# Tuning a minibinder against an HNH endonuclease

The target was an HNH endonuclease sequence from Pseudomonadota: MPILNEPVILSDESLAVIRAKTNAPGFNYTSWGDADLEAVRCEIRNHYRDVQRLACVYCQAPVATRSAQGAPVEHIVPKSQHVGFMFEPKNLCVICPDCNEYKGKREVLVEPVLVAGRVNYPTNRMAFRIMHPHYDEYEDNIMRHNKVYVECSDKGGYTIYICNLNRFFRKFGRCDEFVNDAELVRRSERFYEDGRVDL

The starting design was an 87-residue minibinder: MRLFEFNRREFDFFEEFKRIFDRHGRRDDERFIERFIRELKRRGFSEEEILRLLFLLMSMLMVRYRGDEVKLSAEEHGGRVFILLRR

Computed backbone of the complex, before any changes:
Amino acid sequence: MPILNEPVILSDESLAVIRAKTNAPGFNYTSWGDADLEAVRCEIRNHYRDVQRLACVYCQAPVATRSAQGAPVEHIVPKSQHVGFMFEPKNLCVICPDCNEYKGKREVLVEPVLVAGRVNYPTNRMAFRIMHPHYDEYEDNIMRHNKVYVECSDKGGYTIYICNLNRFFRKFGRCDEFVNDAELVRRSERFYEDGRVDL
Amino acid sequence: MRLFEFNRREFDFFEEFKRIFDRHGRRDDERFIERFIRELKRRGFSEEEILRLLFLLMSMLMVRYRGDEVKLSAEEHGGRVFILLRR
């Protein structure tokens, strides 16, 4: 079962506000923060805060129960990269402020040029480089325990990377930045030649 | 492949623990992880050391769940012990 299986169903009032907003001159990705969208943002945030049981979809740490700034609405495909997905229910969730800051505007699509010309939101989980909250199962992609995250898939690995999910471990575990496997192999080959001991 | 760097004390514990891991089935990994952490705390390992050892354990469990054999080798260099996990 995917992380999320209940995309928001927006009220008629919110849909009317969205239609007026998207049809207005000057609409762009920064319009998301405009005052006339406050009720829309609240409806979206409250829905996902509830169905996610107050957990960030990427790190699973708690999000704020009341503060909007402590529970940012996430645009899975960033709104700056595809404004047409800004209100797509399957492009929306709630994340913690740290995941929001680290993920930022990073690319999440396998073939972004192909999607950039489309009106319809991708329906295939293979269109995404990240673990997609509405399409993917967390446990198929990431193993998490005690603030340590290990990838179970390439999508899990990319998600860990762009959200910096091992940030607690990196700060307090004194581990260097994740290095791709090829670089680690190069660094370790000297040890094997110098008489390694198999365990 | 994943490379882990430990001090001597961490490595000695891991060597002892490896036998327990080899006998651990695929059931109830959460309880197994909890026992692992509890034993490390009982022996006085720091939070930093526990996190490093936990990362290795979780990586080994993930390899096993993919149906692969956990393959480890160790090399001491400059007073540190490096453990290579092959996948």
């Amino acid at each position: 079962m995917p992380i999320l299986n209940e995309p928001v169903i927006l009220s008629d009032e919110s849909l009317a506000v969205i239609r007026a907003k998207t049809n207005a001159p000057g609409f762009n990705y920064t319009s998301w923060g405009d005052a006339d969208l406050e009720a829309v943002r609240c409806e979206i945030r409250n829905h996902y805060r509830d169905v996610q049981r107050l957990a960030c979809v990427y790190c699973q740490a708690p999000v704020a129960t009341r503060s909007a700034q402590g529970a940012p609405v996430e645009h899975i495909v960033p709104k700056s990269q595809h404004v047409g997905f800004m209100f797509e229910p399957k492009n929306l969730c709630v994340i913690c402020p740290d995941c929001n800051e680290y993920k930022g505007k990073r690319e999440v699509l396998v073939e972004p040029v192909l999607v950039a010309g489309r009106v319809n939101y991708p329906t295939n989980r293979m269109a995404f480089r990240i673990m997609h909250p509405h399409y993917d199962e967390y446990e198929d992609n990431i193993m998490r325990h005690n603030k340590v995250y290990v990838e179970c898939s390439d999508k899990g690995g990319y998600t860990i990377y762009i959200c910096n999910l091992n940030r607690f471990f990196r700060k307090f575990g004194r581990c260097d930045e994740f290095v791709n496997d090829a670089e680690l192999v190069r660094r370790s080959e000297r040890f094997y030649e110098d008489g390694r001991v198999d365990l | 492949m994943r490379l882990f760097e430990f001090n001597r004390r961490e490595f000695d514990f891991f060597e002892e623990f490896k036998r327990i891991f080899d006998r651990h089935g695929r059931r109830d990994d959460e309880r197994f992880i909890e026992r692992f952490i509890r034993e490390l705390k009982r022996r006085g390992f720091s939070e930093e050391e526990i996190l490093r050892l936990l990362f290795l354990l979780m990586s080994m469990l993930m390899v096993r769940y993919r149906g692969d054999e956990v393959k480890l080798s160790a090399e001491e260099h400059g007073g540190r012990v490096f453990i290579l996990l092959r996948r």

The site combined a stretch of target strands and loops, from Met143 to Cys152, with a helical patch around Phe169. Much of it was hydrophobic, with polar groups at His145, Asn146 and Glu151. The binder laid its third helix across this surface, while its second helix met His145 and its strands reached the target's C-terminal region.

Every structure and every effect on binding described here was computed by a prediction model, not measured. All mutations were in the binder, and residues numbered above 87 belong to the target.

## Round 1: Leu3 to Phe, Ile33 to Lys

Changing Leu3 to Phe and Ile33 to Lys was predicted to make the binder stick less tightly. Leu3, on the first strand, had grazed target Leu184 and Ser188, while Ile33, on the second helix, had rested against His145. The variant could not be placed reliably, so its contacts offered no explanation. The starting design was kept.

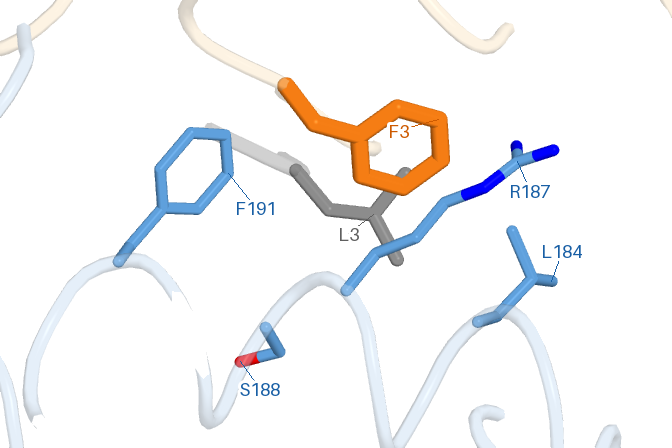
Leu3 to Phe near target Leu184, Ser188 and Phe191, with the old side chain gray, the new one orange and target residues blue. Dashes in these pictures mark polar contacts in a single prediction; a bond that most other predictions lack is treated as absent in the text.

## Round 2: Ile37 to Val, Arg86 to Lys

With Ile37 to Val and Arg86 to Lys, the modelled association seemed to hold. On the second helix, valine only brushed target His145 and Asn146, as isoleucine had. Position 86, on the third strand, had no lasting contact either way. Both swaps preserved the side chain's character, and neither was kept.

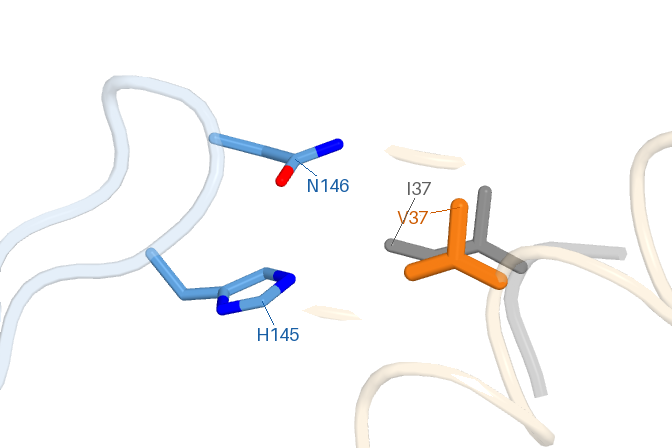
Ile37 to Val beside target His145 and Asn146.

## Round 3: Ile37 to Glu

With Ile37 to Glu in place, predicted binding rose sharply. Where isoleucine had merely skimmed target His145 and Asn146, glutamate formed hydrogen bonds to both. A carboxylate can accept bonds from these polar residues as a hydrocarbon cannot, which probably explained the gain.

On the third helix, Phe55 also picked up target Asn166, while Leu54 lost Val148. This became the best design so far.

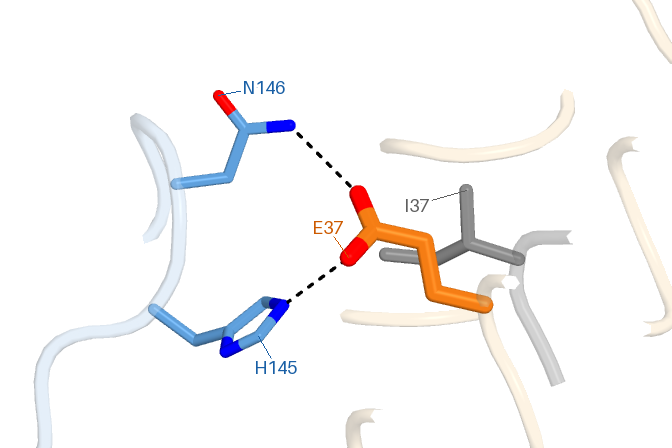
Ile37 to Glu beside target His145 and Asn146.

## Round 4: Met58 to Thr

When Met58 to Thr was applied, contact with the target was expected to weaken greatly. From the third helix, Met58 had nestled among target Met143, Arg144, His145, Val148 and Val150. The variant had no dependable bound arrangement, plausibly because short, polar threonine could not fill that space. Met58 stayed.

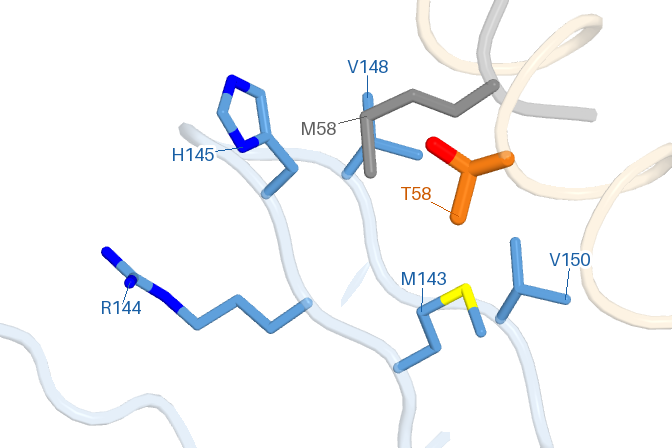
Met58 to Thr among target Met143, Arg144, His145, Val148 and Val150.

## Round 5: Glu37 to Asp, Phe55 to Met

The computed effect of Glu37 to Asp with Phe55 to Met was detrimental. The shorter aspartate kept the hydrogen bond to target His145 but lost the one to Asn146. Phe55 had covered target Val148, Val150, Asn166, Phe169 and Phe178, whereas methionine reached only Val148 and Phe169. Either loss could have mattered, and the pair was dropped.

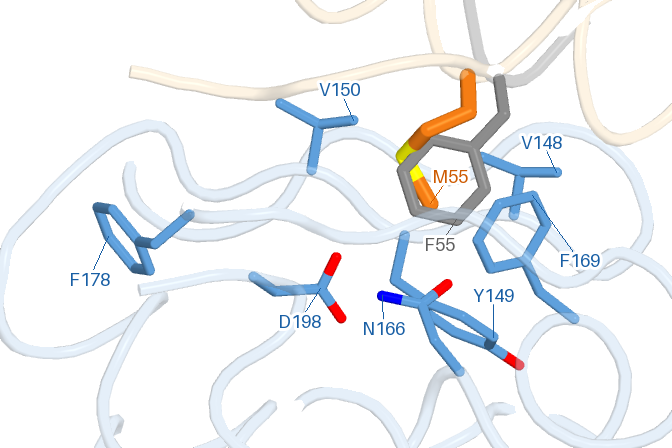
Phe55 to Met with target Val148, Val150, Asn166, Phe169 and Phe178.

## Round 6: Glu47 to Gln, Leu61 to Phe

Put simply, Glu47 to Gln and Leu61 to Phe loosened the binder's predicted grip. Both third-helix positions kept their partners, with residue 47 against target Phe168 and residue 61 just reaching Met143. Elsewhere, binder Arg52 lost Phe169 and Phe55 lost Asn166, suggesting that the helix sat less snugly. Neither mutation was kept.

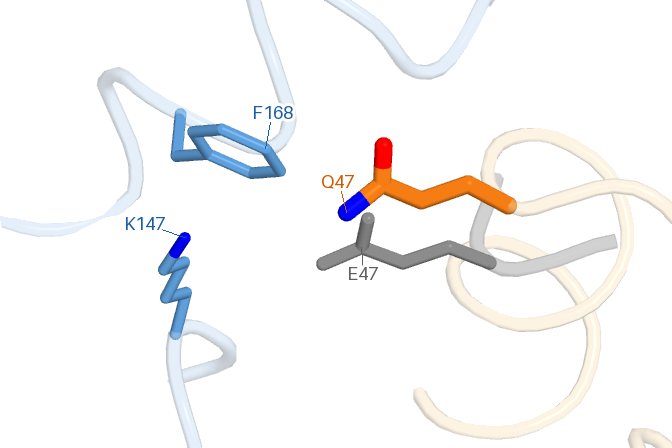
Glu47 to Gln near target Lys147 and Phe168.

## Round 7: Met58 to Ile, His77 to Glu

With Met58 to Ile and His77 to Glu, the modelled association seemed to deteriorate. Branched isoleucine held on to target Met143, His145 and Val150 but gave up Arg144 and Val148. On the second strand, Glu77 formed salt bridges to target Arg187 and Arg190, where histidine had lacked a regular partner, and binder Glu75 also paired with Arg190. The new charge pairs apparently could not offset poorer packing, and the variant was set aside.

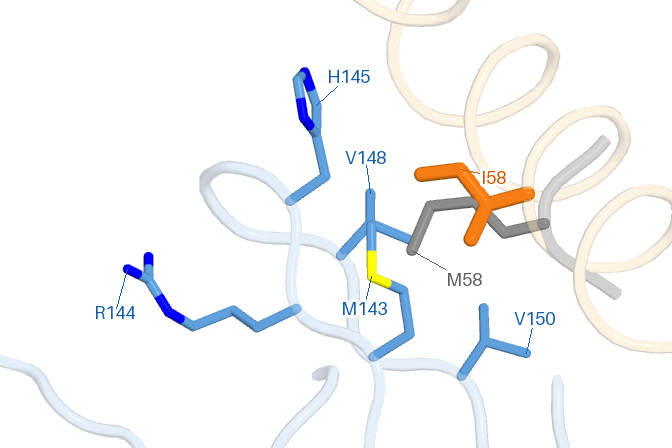
Met58 to Ile among target Met143, Arg144, His145, Val148 and Val150.

## Round 8: Leu3 to Lys, Glu37 to Pro

With Leu3 to Lys and Glu37 to Pro in place, predicted binding fell steeply. Leu3 had leaned on target Leu184, and Glu37 had bonded to His145 and Asn146, but the variant found no convincing position on the target. Proline lacks glutamate's carboxylate and tends to disrupt helices, making it a likely cause, although the lysine may have contributed. Both were discarded.

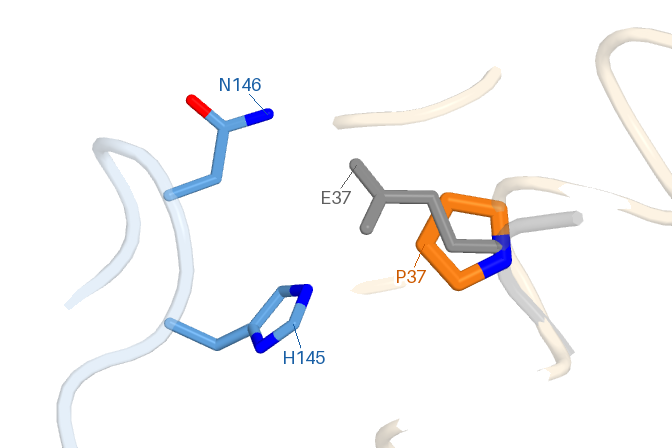
Glu37 to Pro near target His145 and Asn146, with the variant laid onto the earlier design's pose.

## Round 9: Leu51 to Trp, Ala74 to Val

When Leu51 to Trp and Ala74 to Val were applied, binding was expected to weaken. Leu51, on the third helix, had lain against target Phe168 and Phe169. Tryptophan kept both and added Val148, but binder Glu47 lost Phe168. On the second strand, valine gave up alanine's faint contacts with target Phe191, Arg196 and Val197. The large ring may have crowded its surroundings, though this pair could not establish that. Neither was adopted.

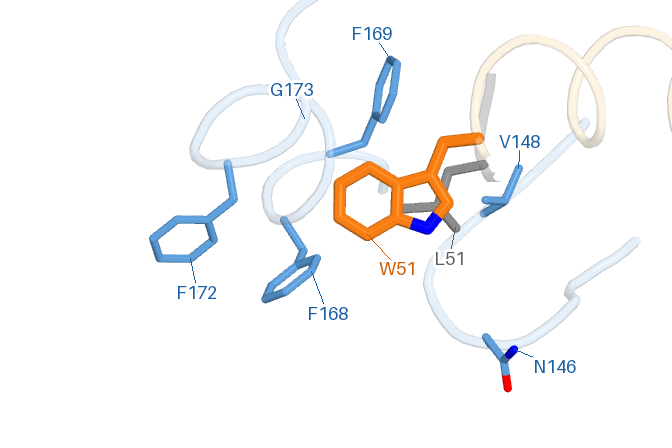
Leu51 to Trp with target Val148, Phe168 and Phe169.

## Round 10: Ala74 to Tyr

The predicted effect of Ala74 to Tyr was about neutral. Alanine's glancing contacts around target Phe191 disappeared, and tyrosine found no stable replacement. Position 74 therefore seemed to matter little, which pointed toward tryptophan as the trouble in round 9. Alanine stayed.

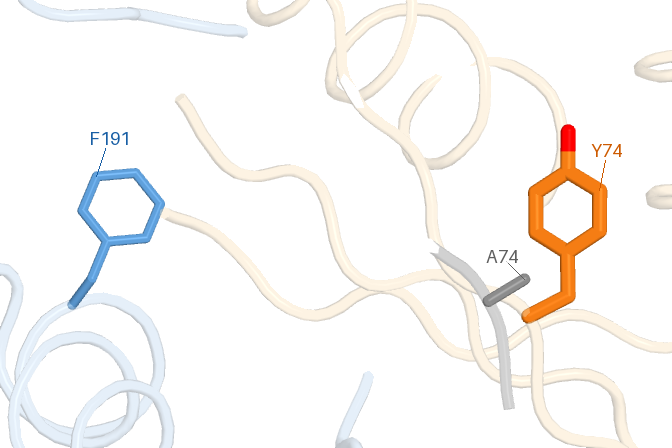
Ala74 to Tyr near target Phe191.

## Round 11: Met58 to Leu, Leu84 to Arg

Together, Met58 to Leu and Leu84 to Arg were predicted to make the binder stick less tightly. Leucine preserved most of methionine's contacts but missed target Arg144. On the third strand, arginine lost the packing that Leu84 had made with target Tyr192. Binder Leu61 gained Met143, while Phe55 lost Asn166. Either mutation could have been responsible, and the best design so far was unchanged.

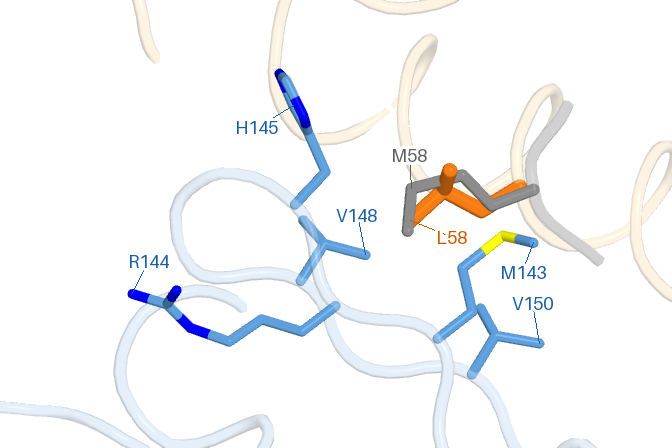
Met58 to Leu among target Met143, Arg144, His145, Val148 and Val150.

## Round 12: Leu51 to Phe

With Leu51 to Phe, the computed association seemed to worsen. The ring kept target Phe169 and traded Phe168 for Val148. Meanwhile, binder Phe55 came away from Asn166 and Phe169, and Arg52 lost its hydrogen bond to the backbone of target Gly173. As with tryptophan, extra bulk here appeared to cost neighbouring residues their contacts. Leucine was retained.

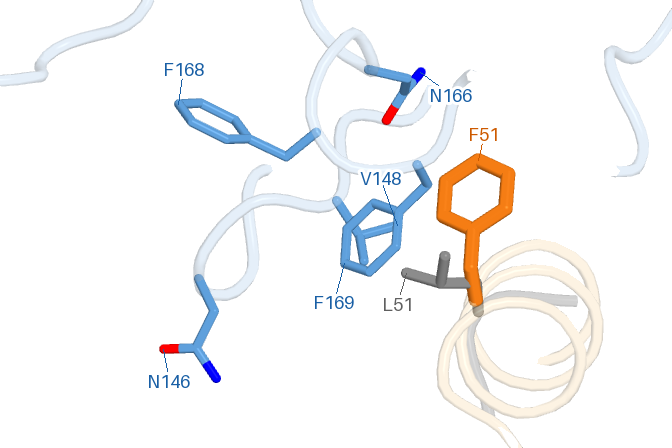
Leu51 to Phe with target Val148, Asn166, Phe168 and Phe169.

## Round 13: Phe4 to Gly, Met58 to Asp

With Phe4 to Gly and Met58 to Asp in place, predicted binding plunged. The binder adopted a different pose, in which Asp58 lay against target Asn166 and formed a salt bridge with Arg170. On the first strand, glycine lost Phe4's contact with target Phe178. Burying a charge in methionine's largely hydrophobic niche was probably costly, and glycine may also have loosened the strand. The pair was rejected.

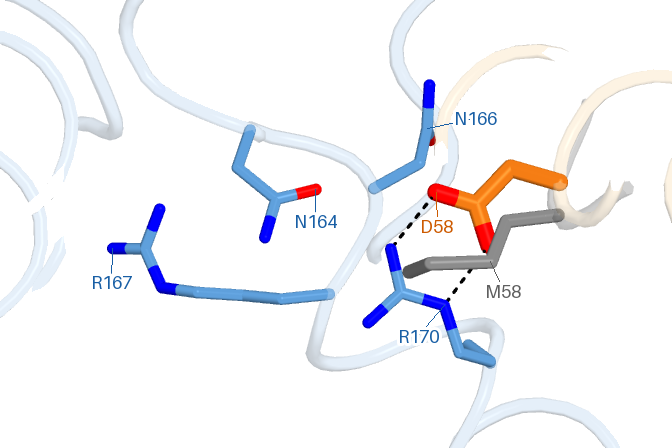
Met58 to Asp near target Asn166 and Arg170, with the old binder laid onto the new pose.

## Round 14: Leu3 to Phe

When Leu3 to Phe was applied alone, binding was expected to persist much as before. The ring kept target Leu184 and added Ser188 and Phe191, but binder Glu5 came up against the like charge of target Glu177, perhaps cancelling any benefit. The mutation was not kept. It did suggest that Lys33 had been the problem in round 1, although that design lacked Glu37.

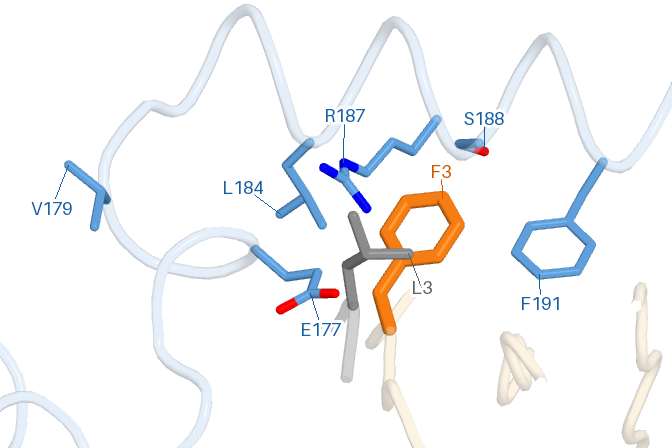
Leu3 to Phe with target Glu177, Leu184, Ser188 and Phe191.

## Round 15: Ile33 to Ala

The effect of Ile33 to Ala on modelled binding was unfavorable. Alanine still touched target His145, but had less hydrophobic surface to offer its ring. Binder Glu34 gained contact with His145 and Leu61 with Met143, while Phe55 lost Asn166. Taken with round 1, this suggested that position 33 needed a sizeable nonpolar side chain. Isoleucine stayed.

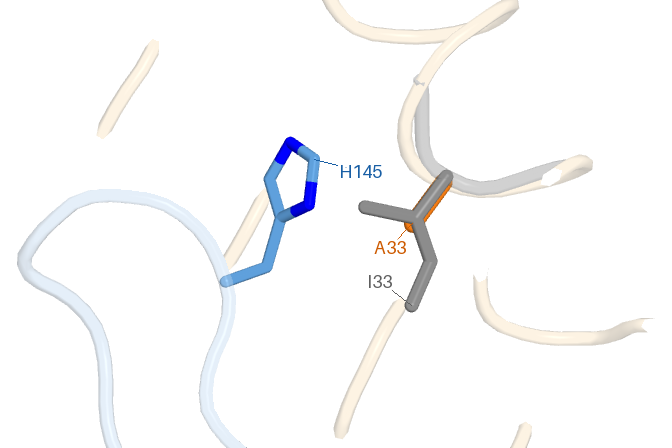
Ile33 to Ala beside target His145, with the old binder laid onto the new pose.

## Round 16: Met62 to Val, Tyr65 to Asn

Put simply, Met62 to Val and Tyr65 to Asn were predicted to make the binder stick more tightly. Both sat on the third helix. Valine met the same target residues as methionine, namely Met143, Val150 and Cys152, while asparagine brushed Met143 where tyrosine had made no consistent contact.

Binder Leu61 also settled against Met143, and Arg87 gained a salt bridge to target Glu151. Smaller side chains may have let the helix seat better, but neither mutation could be credited alone. Both entered the best design so far.

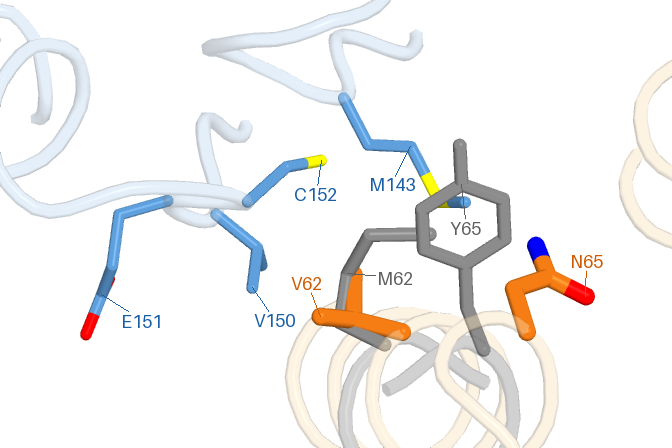
Met62 to Val and Tyr65 to Asn with target Met143, Val150, Glu151 and Cys152.

## Round 17: Ala74 to Gly, Ile83 to Val

With Ala74 to Gly and Ile83 to Val, the predicted association seemed to hold steady. Both strand residues had rested on target Leu199. Glycine lost that contact and valine kept only a trace of it, while binder Glu48 came away from Gly173. These contacts apparently contributed little, and the mutations were not carried forward.

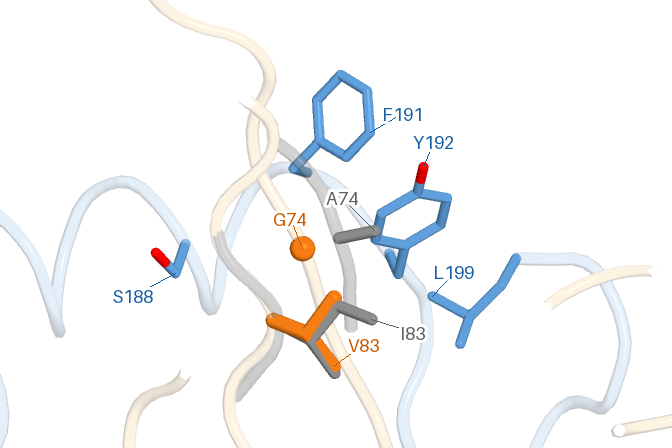
Ala74 to Gly and Ile83 to Val near target Phe191, Tyr192 and Leu199, with the old binder laid onto the new pose.

## Round 18: Glu34 to Gln, Asn65 to Arg

With Glu34 to Gln and Asn65 to Arg in place, predicted binding rose. Before and after, residue 34 on the second helix only skimmed target His145, and residue 65 only skimmed Met143. Binder Glu48 lost Gly173 and Glu75 lost Phe191, so the contacts did not explain the gain. Both mutations shifted the binder's charge in the positive direction, which may have played a part, and both were kept.

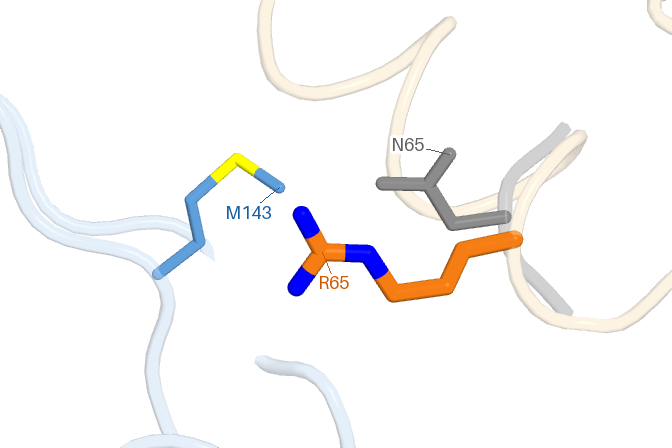
Asn65 to Arg beside target Met143.

## What this target wants from a binder

The best design overall came from round 18: MRLFEFNRREFDFFEEFKRIFDRHGRRDDERFIQRFERELKRRGFSEEEILRLLFLLMSMLVVRRRGDEVKLSAEEHGGRVFILLRR

It differed from the start by Glu34 to Gln, Ile37 to Glu, Met62 to Val and Tyr65 to Arg. Its predicted binding was far better, and its interface was modelled with confidence.

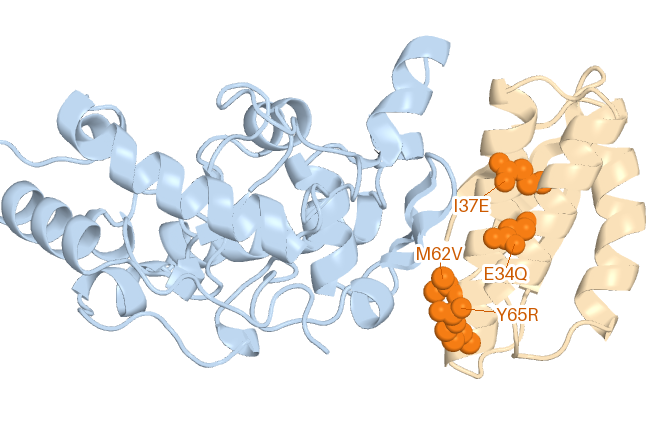
The final complex, with the target pale blue, the binder pale orange and side chains that differ from the start as orange spheres.

The predictions favored a hydrophobic face on the third helix, matched closely in size and shape to the target. At its centre, long, flexible Met58 reached across target Met143, Arg144, His145, Val148 and Val150. Aromatic Phe55 linked those valines to Phe169 and Phe178, with medium-sized Leu51 alongside. Compact Val62 covered Met143, Val150 and Cys152, although its benefit was seen only together with a change at position 65.

Around that face, the predictions favored well-placed polar partners. The clearest was Glu37, long enough to hydrogen-bond to both target His145 and Asn146, with nonpolar Ile33 supporting the histidine. The final model also had salt bridges from binder Arg2 and Arg87 to Glu151, and from Glu47 to Lys147.

The changes to avoid were short polar or charged residues at 58, aromatic bulk at 51, trimming Ile33 and, probably, proline at 37. Even isoleucine and leucine at 58 fared worse in the pairs tested. Extra contacts between the binder's strands and the target's C-terminal region brought no predicted gain.